# A nanobody against 7,8-dihydroneopterin aldolase

The target is 7,8-dihydroneopterin aldolase, a folate biosynthesis enzyme, from an Alphaproteobacteria bacterium.

Target sequence: MAKSLPQTGRGQVLPTRSSRKIVVRNLVLPARVGVYRHEQSTPQQVRINLELAIKNPQGPLDDEINNVVSYEDTVLSVKEVLEQGHINLVETLAEMIVDLCFVDERVEGVRVGIEKLHAIPEAESVGVEIERFRSEH

Starting nanobody: QVQLQESGGGLVQPGGSLRLSCAASGSISSIYVLGWYRQPPGKQREWVATITSNGPAHYADSVKGRFAISRDNAKNTVYLQMNDLKPEDTAVYYCNATEGGDISWGQGTQVTVSS

Modelled complex:
């Protein structure tokens, strides 16, 4: 019998690896971020994108909320960080969000994008994107 | 990398209170996320509470309303005030710090809630 492999658009076959992601797409919030004088006094619109790579559960979910990572709690945590005052760099904000997401030990990886929507008139947006994976022992 | 040392554990009766301390070897003012975890006997370590560098605190459902995390950046210390303790709160309590994806753990302090 000839070997049968699943075909993927990325050409990967990972039989021992399974992934699930929690996503928050295009979350637009006012944020006090940036180093310029006008940024220090007035919130600006930022667009936040999050992807949390989650280890698959060993058993069925049983339709139980405690068995999944909550995107609502994640968004609430992000809003609270933004409400606490000015952060000079979007890179700093991204690193804070990454560290918050890793609080849930089921999170194996975090991708965070943060974009200022109005900082450069010729661009739709500018910002940073970082991706981190949990460190090995 | 910061070194962490917990203290304040002990034996306490149900309904009692304890305050745990976590002393850091260096400044914690730039550490974005500090937290407390616990490992009950024979079980996996579980999250208890976190506090961010700009102030917000978050708690596991099992401890909300009973525990309070705080940080004192001047003393490089993180606290966990534990009130209305229950037998199921018995565990080794660990503090941790996350710095750019690197995680530092303390050695742990034993809390035992028993009559």
């Amino acid at each position: 019998m000839a070997k049968s492999l699943p075909q993927t658009g990325r050409g990967q076959v990972l039989p021992t690896r399974s992934s699930r992601k929690i996503v928050v797409r295009n979350l637009v919030l006012p944020a006090r971020v940036g180093v310029y004088r006008h940024e220090q006094s007035t919130p600006q619109q930022v667009r936040i994108n999050l992807e949390l790579a989650i280890k698959n559960p060993q058993g069925p979910l049983d339709d139980e909320i405690n068995n999944v990572v909550s995107y609502e709690d994640t968004v609430l945590s992000v809003k609270e960080v933004l409400e606490q005052g000015h952060i000079n760099l979007v890179e700093t904000l991204a690193e804070m969000i990454v560290d918050l997401c890793f609080v849930d030990e089921r999170v194996e990886g975090v991708r965070v994008g943060i974009e200022k929507l109005h900082a450069i008139p010729e661009a739709e947006s500018v910002g940073v994107e970082i991706e981190r994976f949990r460190s090995e022992h | 990398q910061v070194q962490l040392q917990e203290s304040g554990g002990g034996l306490v009766q149900p309904g009692g209170s304890l305050r745990l301390s976590c002393a850091a070897s260096g400044s914690i003012s730039s550490i974005y996320v500090l937290g407390w975890y616990r490992q009950p006997p024979g079980k996996q370590r579980e999250w208890v509470a976190t506090i961010t560098s700009n102030g917000p605190a978050h708690y596991a459902d099992s401890v909300k309303g009973r525990f309070a995390i705080s940080r004192d950046n001047a003393k490089n210390t993180v606290y966990l005030q534990m009130n209305d303790l229950k037998p199921e709160d018995t565990a080794v309590y660990y503090c941790n710090a996350t710095e750019g994806g690197d995680i530092s753990w303390g050695q742990g302090t034993q809390v035992t809630v028993s009559s």

Residues are numbered sequentially along each chain, not by an antibody scheme. Every structure and every shift in binding described here is computed, and none has been confirmed by measurement.

The starting nanobody sits against a largely helical surface. In CDR1, Tyr32 lies on target Thr92, Glu95 and Met96, and Val33 on target Asp99 and Leu100. CDR2 reaches target Glu80, Val81, Gln84 and Leu100, while CDR3 meets target Asp99 and Ser135. The framework joins in: Tyr37 and Trp47 engage target Val103, and Arg45 forms a salt bridge with target Glu105.

## 1. Val33 to Ile, Pro56 to Phe

With Val33 to Ile and Pro56 to Phe, the binder is predicted to rank below the incumbent, here the starting design. Val33 rests on target Asp99 and Leu100, and Pro56 on target Glu80 and Gln84. The variant cannot be placed reliably; either larger side chain might crowd the interface.

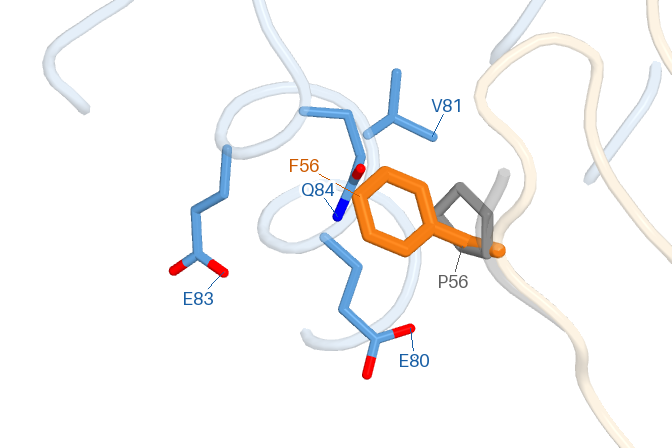
Pro56 to Phe, overlaid on the earlier pose near target Glu80 and Gln84, with the old side chain gray, the new one orange and target residues blue. These views use one predicted model apiece and draw its polar contacts as dashes; the description keeps to bonds found in a majority of the models.

## 2. Tyr32 to Lys

For Tyr32 to Lys, the predicted consequence is weaker binding. The ring covers target Thr92, Glu95 and Met96, and without it no dependable pose emerges. Lysine could in principle pair with the glutamate, but is probably a poor substitute against the methionine.

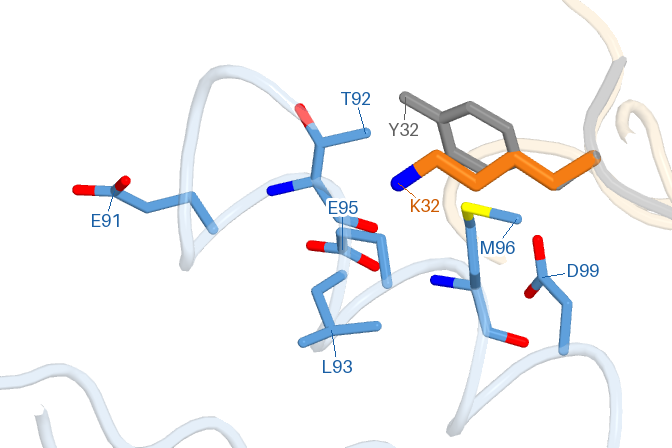
Tyr32 to Lys, overlaid on the earlier pose near target Thr92, Glu95 and Met96.

## 3. Tyr32 to Phe, Asn54 to Thr

What Tyr32 to Phe and Asn54 to Thr do, basically, is reduce predicted binding. One removes a hydroxyl from the ring beside target Met96, and the other removes an amide that hydrogen-bonds to the backbone of target Val81. The new pose is uncertain, and the two effects cannot be separated.

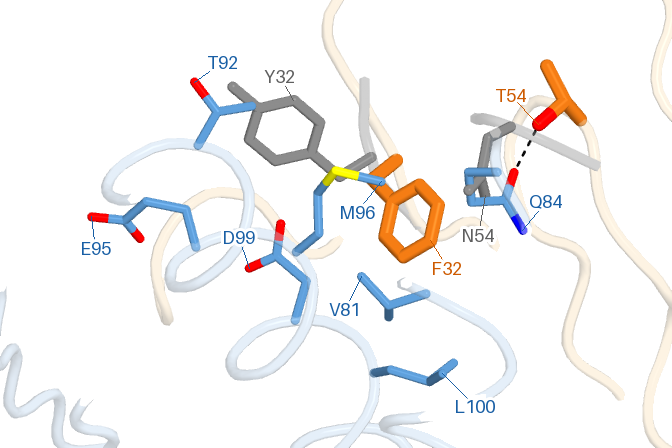
Tyr32 to Phe and Asn54 to Thr, with target Val81, Gln84 and Met96.

## 4. Gly101 to Asp, Asp102 to Gly

The model's verdict on Gly101 to Asp with Asp102 to Gly is impaired binding. In the incumbent, Gly101 grazes target Asp99 and Ser135, and Asp102 hydrogen-bonds to that serine. The swap removes the bonding side chain and may bring like charges together, though there is no trustworthy pose to check.

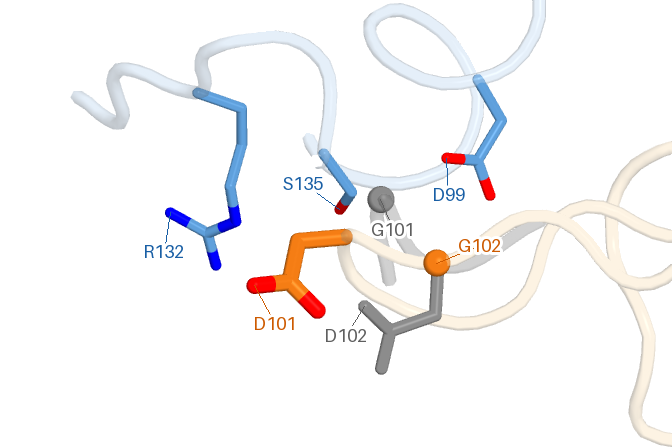
Gly101 to Asp and Asp102 to Gly, overlaid on the earlier pose near target Asp99, Arg132 and Ser135.

## 5. Thr52 to Trp, Asn54 to Val

With Thr52 to Trp and Asn54 to Val, the binder is expected to fall below the incumbent. Thr52 sits against target Leu100, and Asn54 bonds to the backbone of target Val81. Valine's side chain cannot make that bond and tryptophan may be too bulky, but the variant's placement is unresolved.

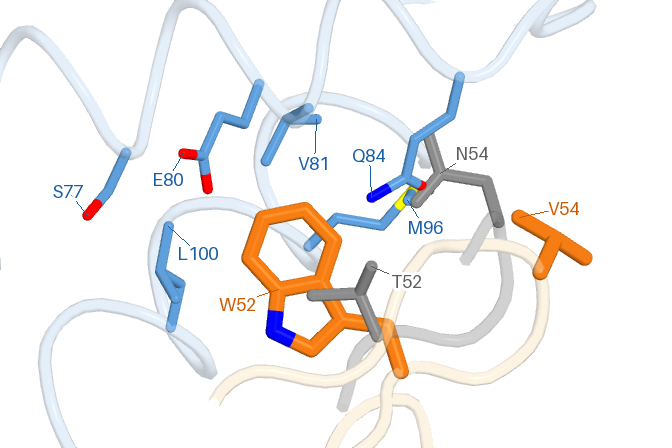
Thr52 to Trp and Asn54 to Val, with target Val81, Gln84 and Leu100.

## 6. Tyr32 to Phe, His58 to Arg

For Tyr32 to Phe with His58 to Arg, the predicted consequence is better binding. The ring keeps target Met96 but trades Thr92 and Glu95 for target Val81, Gln84 and Leu100, a greasier patch that should suit phenylalanine. At binder position 58, a hydrogen bond to target Glu80 becomes a salt bridge.

Neither change is isolated, although Phe32 appearing here casts suspicion on Thr54 in design 3. Both are carried forward in the new incumbent.

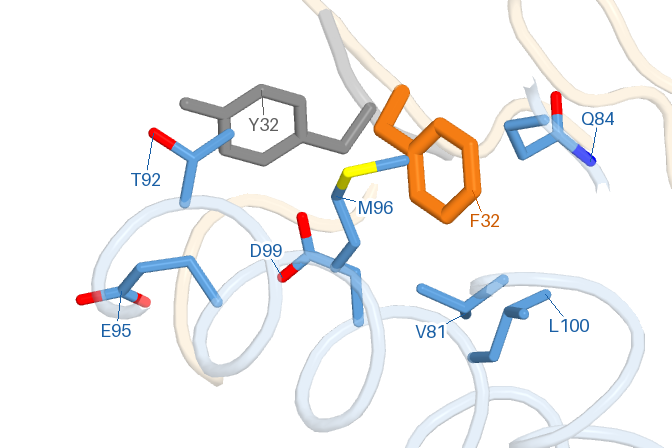
Tyr32 to Phe, with target Val81, Gln84, Met96 and Leu100.

## 7. Thr98 to Tyr

What Thr98 to Tyr does is cut predicted binding sharply. Threonine lies against target Asp99, whereas the tyrosine variant finds no convincing pose. A long, rigid ring is probably more than this space can take.

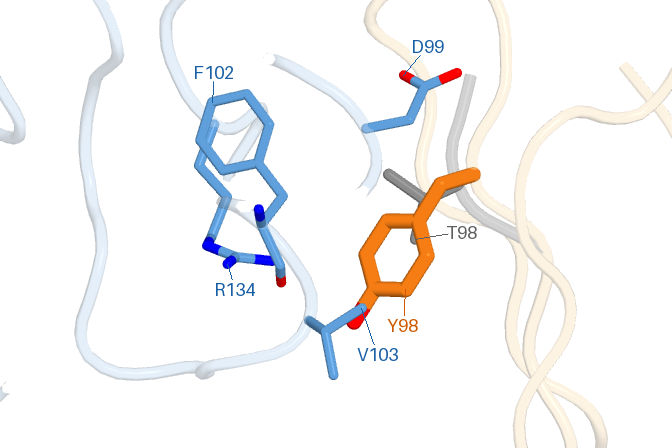
Thr98 to Tyr, overlaid on the earlier pose near target Asp99, Phe102 and Val103.

## 8. Ile103 to Ser

For Ile103 to Ser, the model returns greatly improved binding. Isoleucine leans on target Arg134, which serine only brushes, and binder Thr50 gains contact with target Val103. A smaller side chain may let the nanobody settle better, but these contacts hardly explain so large a gain. Ser103 joins the incumbent.

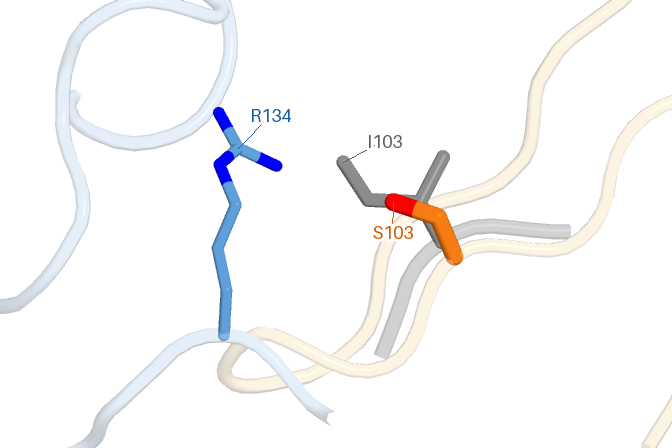
Ile103 to Ser, beside target Arg134.

## 9. Glu99 to Arg, Ser103 to Val

With Glu99 to Arg and Ser103 to Val, the binder is predicted to rank alongside the incumbent. Despite the charge reversal, binder position 99 still only skims target Asp99. The new valine contacts target Arg134 and Glu136 and makes backbone hydrogen bonds with target Ser135 and His137.

Binder Gln1, Thr98 and Trp105 also gain contacts, but Thr50 loses its packing and Asp102 its hydrogen bond. Gains and losses may cancel, and neither change is kept.

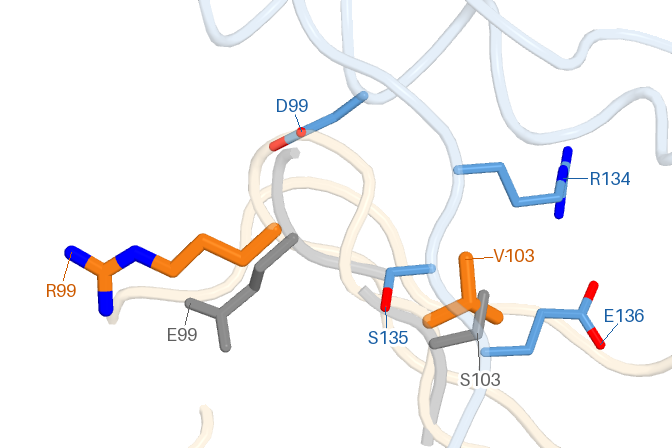
Ser103 to Val and Glu99 to Arg, with target Asp99, Arg134, Ser135 and Glu136.

## 10. Arg58 to His, Asp102 to Gln

As for Arg58 to His with Asp102 to Gln, predicted binding holds. Arg58 only lightly touches target Ser77 and Glu80 in this incumbent, so its salt bridge is not a constant feature. Histidine hydrogen-bonds to that glutamate, glutamine keeps the bond to target Ser135, and binder Thr50 loses its contact. Both polar replacements seem adequate, but the incumbent stays.

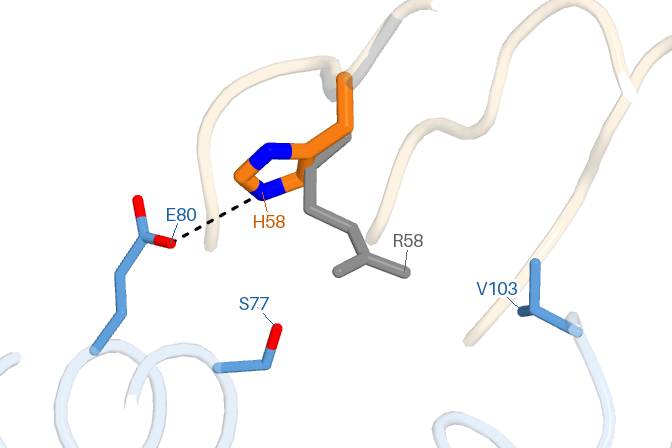
Arg58 to His, with target Ser77, Glu80 and Val103.

## 11. Phe32 to Leu, Gly101 to Tyr

What Phe32 to Leu and Gly101 to Tyr do is weaken modelled binding severely. Phe32 nestles against target Val81, Met96 and Leu100, while Gly101 pairs backbone to backbone with target Ser135. Leucine may cover the patch poorly, or tyrosine may obstruct the loop's close approach. Without a reliable pose, either remains possible.

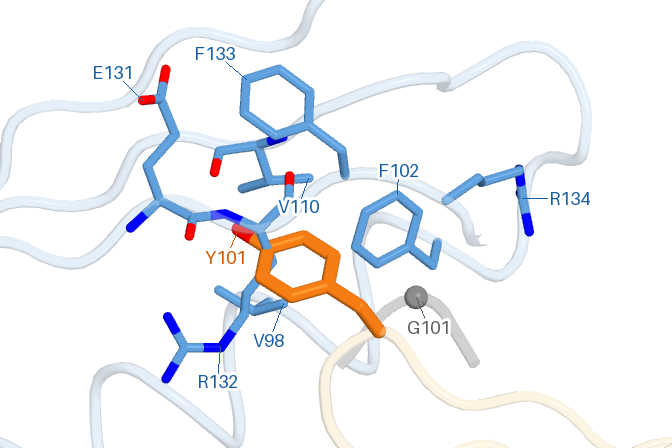
Gly101 to Tyr, overlaid on the earlier pose near target Phe102, Arg132 and Arg134.

## 12. Thr98 to Ile

The model's answer for Thr98 to Ile is improved binding. Threonine by now makes only glancing contact with target Asp99 and Phe102, whereas isoleucine fits against both and reaches target Val103. It keeps threonine's branched shape and adds nonpolar surface, plausibly filling a space too tight for tyrosine.

Elsewhere, binder Asn54 gains hydrogen bonds with target Gln84, the Gly101 backbone switches from target Ser135 to target Asp99, and Phe32 lets go of target Leu100. Ile98 is carried forward.

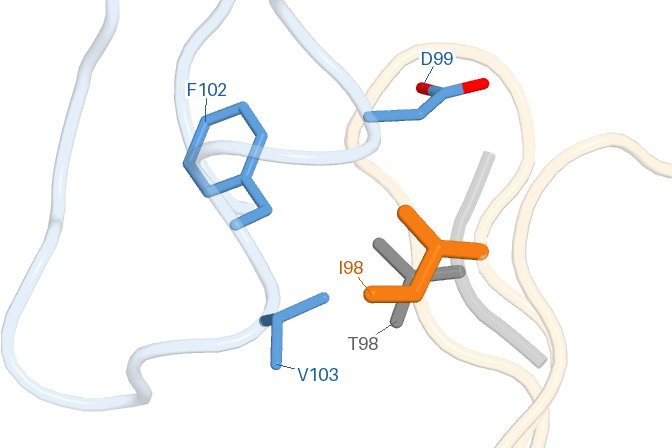
Thr98 to Ile, with target Asp99, Phe102 and Val103.

## 13. Gly100 to Ile

With Gly100 to Ile, the binder is predicted to rank far below the incumbent. The glycine backbone hydrogen-bonds to target Asp99; isoleucine finds no lasting contact, and the pose shifts. The loop probably needs glycine's small size or backbone freedom here.

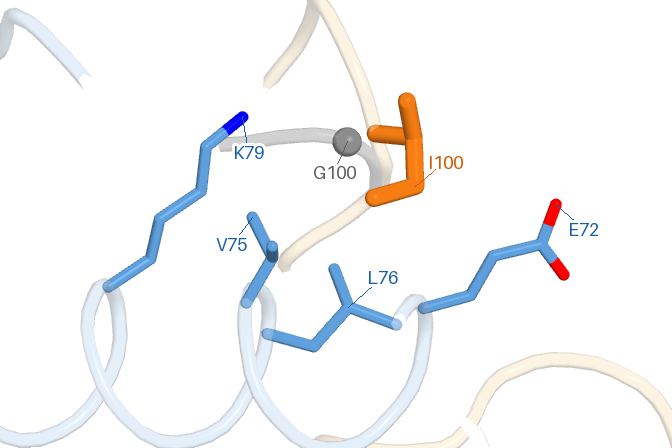
Gly100 to Ile, with the old binder overlaid on the new pose and target Glu72, Val75, Leu76 and Lys79 drawn.

## 14. Thr52 to Leu

For Thr52 to Leu, the computed result is essentially unchanged binding. Threonine is at the edge of contact with target Gln84 and Leu100, and the new side chain settles against the latter. The hydrophobic pairing is reasonable but brings no evident advantage, so Thr52 stays.

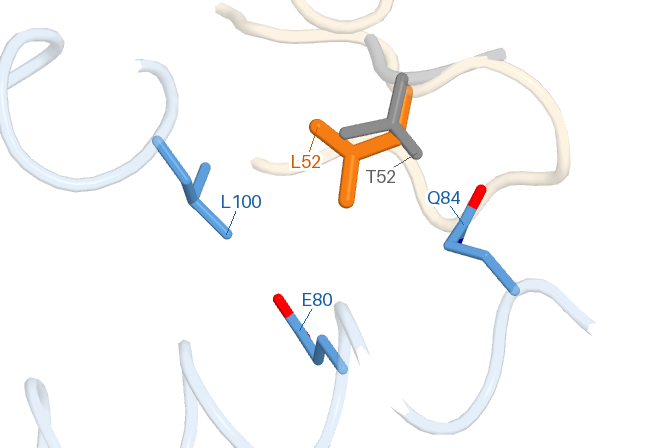
Thr52 to Leu, with target Glu80, Gln84 and Leu100.

## 15. Glu99 to Gln

What Glu99 to Gln does, basically, is leave predicted binding as it was. Both side chains merely graze target Asp99. Together with design 9, this suggests that charge matters little at this binder position. The glutamate is retained.

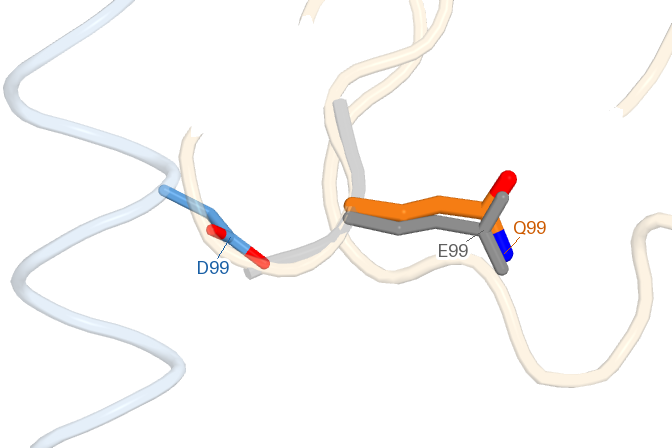
Glu99 to Gln, beside target Asp99.

## 16. Arg58 to Tyr, Asp102 to Leu

For Arg58 to Tyr with Asp102 to Leu, the model gives badly impaired binding. In the incumbent, Arg58 hydrogen-bonds to target Ser77 and pairs with target Glu80, while Asp102 bonds to target Ser135. The variant cannot be positioned with any certainty. Losing the charge pair is a plausible cause, but leucine may contribute.

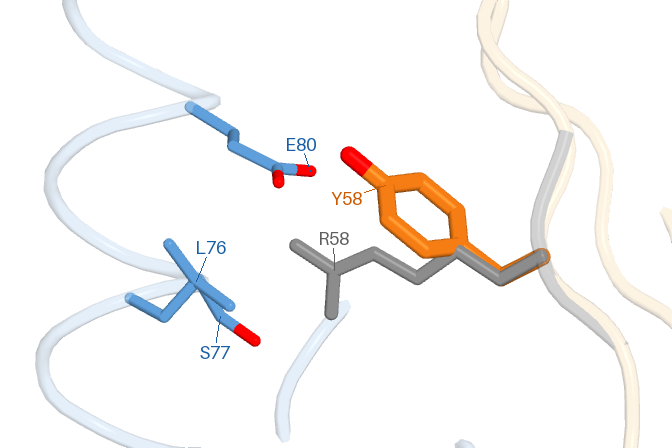
Arg58 to Tyr, overlaid on the earlier pose near target Leu76, Ser77 and Glu80.

## 17. Asp102 to Val

With Asp102 to Val, the binder is expected to rank level with the incumbent. Valine gives up the hydrogen bond to target Ser135 and only brushes target residues 135 to 137. The backbones of binder Gly101 and Ser103 now bond to that serine's backbone, perhaps compensating. This tolerance points toward Tyr58 as the likelier problem in design 16. The change is not kept.

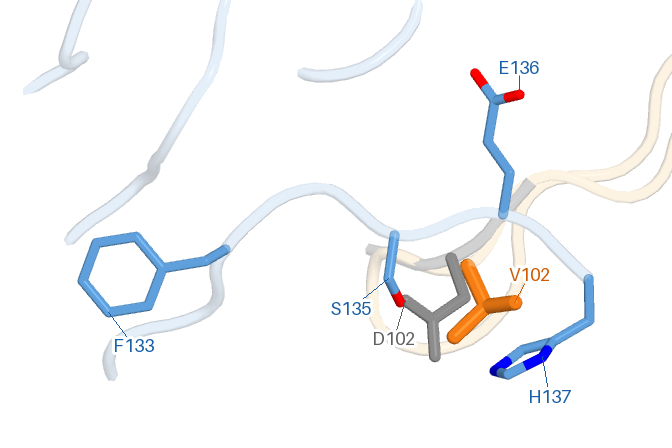
Asp102 to Val, with target Ser135, Glu136 and His137.

## 18. Ser29 to Ala, Asp102 to Val

As for Ser29 to Ala with Asp102 to Val, predicted binding holds. Binder position 29 has no persistent target contact in either form. Valine again forgoes the side-chain bond to target Ser135, this time resting on target His137. The incumbent stands.

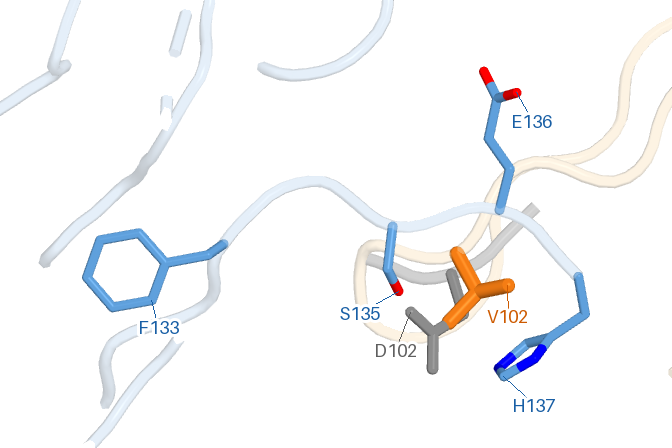
Asp102 to Val, with target Phe133, Ser135, Glu136 and His137.

## The best design

Design 12 is the best overall, with a confidently modelled interface and far better predicted binding than the start. It carries Tyr32 to Phe, His58 to Arg, Thr98 to Ile and Ile103 to Ser.

Final sequence: QVQLQESGGGLVQPGGSLRLSCAASGSISSIFVLGWYRQPPGKQREWVATITSNGPARYADSVKGRFAISRDNAKNTVYLQMNDLKPEDTAVYYCNAIEGGDSSWGQGTQVTVSS

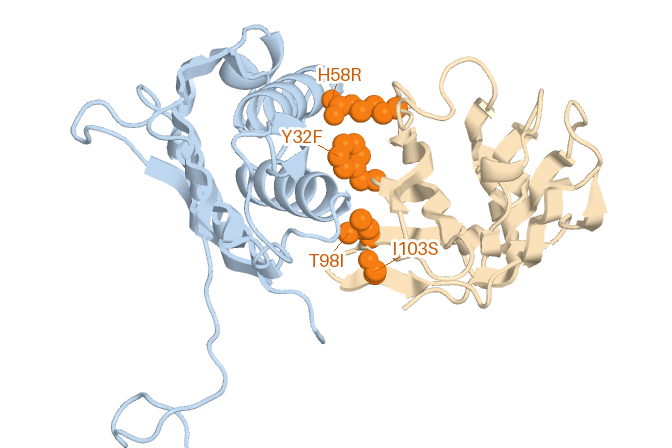
The whole final complex, with the target pale blue, the binder pale orange and side chains that differ from the start as orange spheres.

## What this target wants

The predictions favor well-fitted nonpolar side chains against the target's helices: phenylalanine at binder position 32 for target Val81, Gln84 and Met96, and isoleucine at 98 for target Asp99, Phe102 and Val103. Binder Val33 covers target Leu100. Framework Tyr37, Arg45, Trp47 and Trp105 gather around target Val103 and Glu105, though no design tests them.

Around this core, they favor polar partners. Binder position 58 suits arginine, or apparently histidine, facing target Glu80, and Asn54 bonds with target Gln84. Glycines at binder 100 and 101 offer their backbones to target Asp99. At binder 103, serine is strongly preferred to isoleucine, although valine holds up in a paired change. Binder positions 29, 52, 99 and 102 tolerate some substitutions without predicted gain.

The clearest things to avoid in the binder are lysine at 32, tyrosine at 98 and isoleucine at 100. Replacing Asn54 or Gly101, or putting tyrosine at 58, also looks unfavorable, but that evidence comes only from paired changes.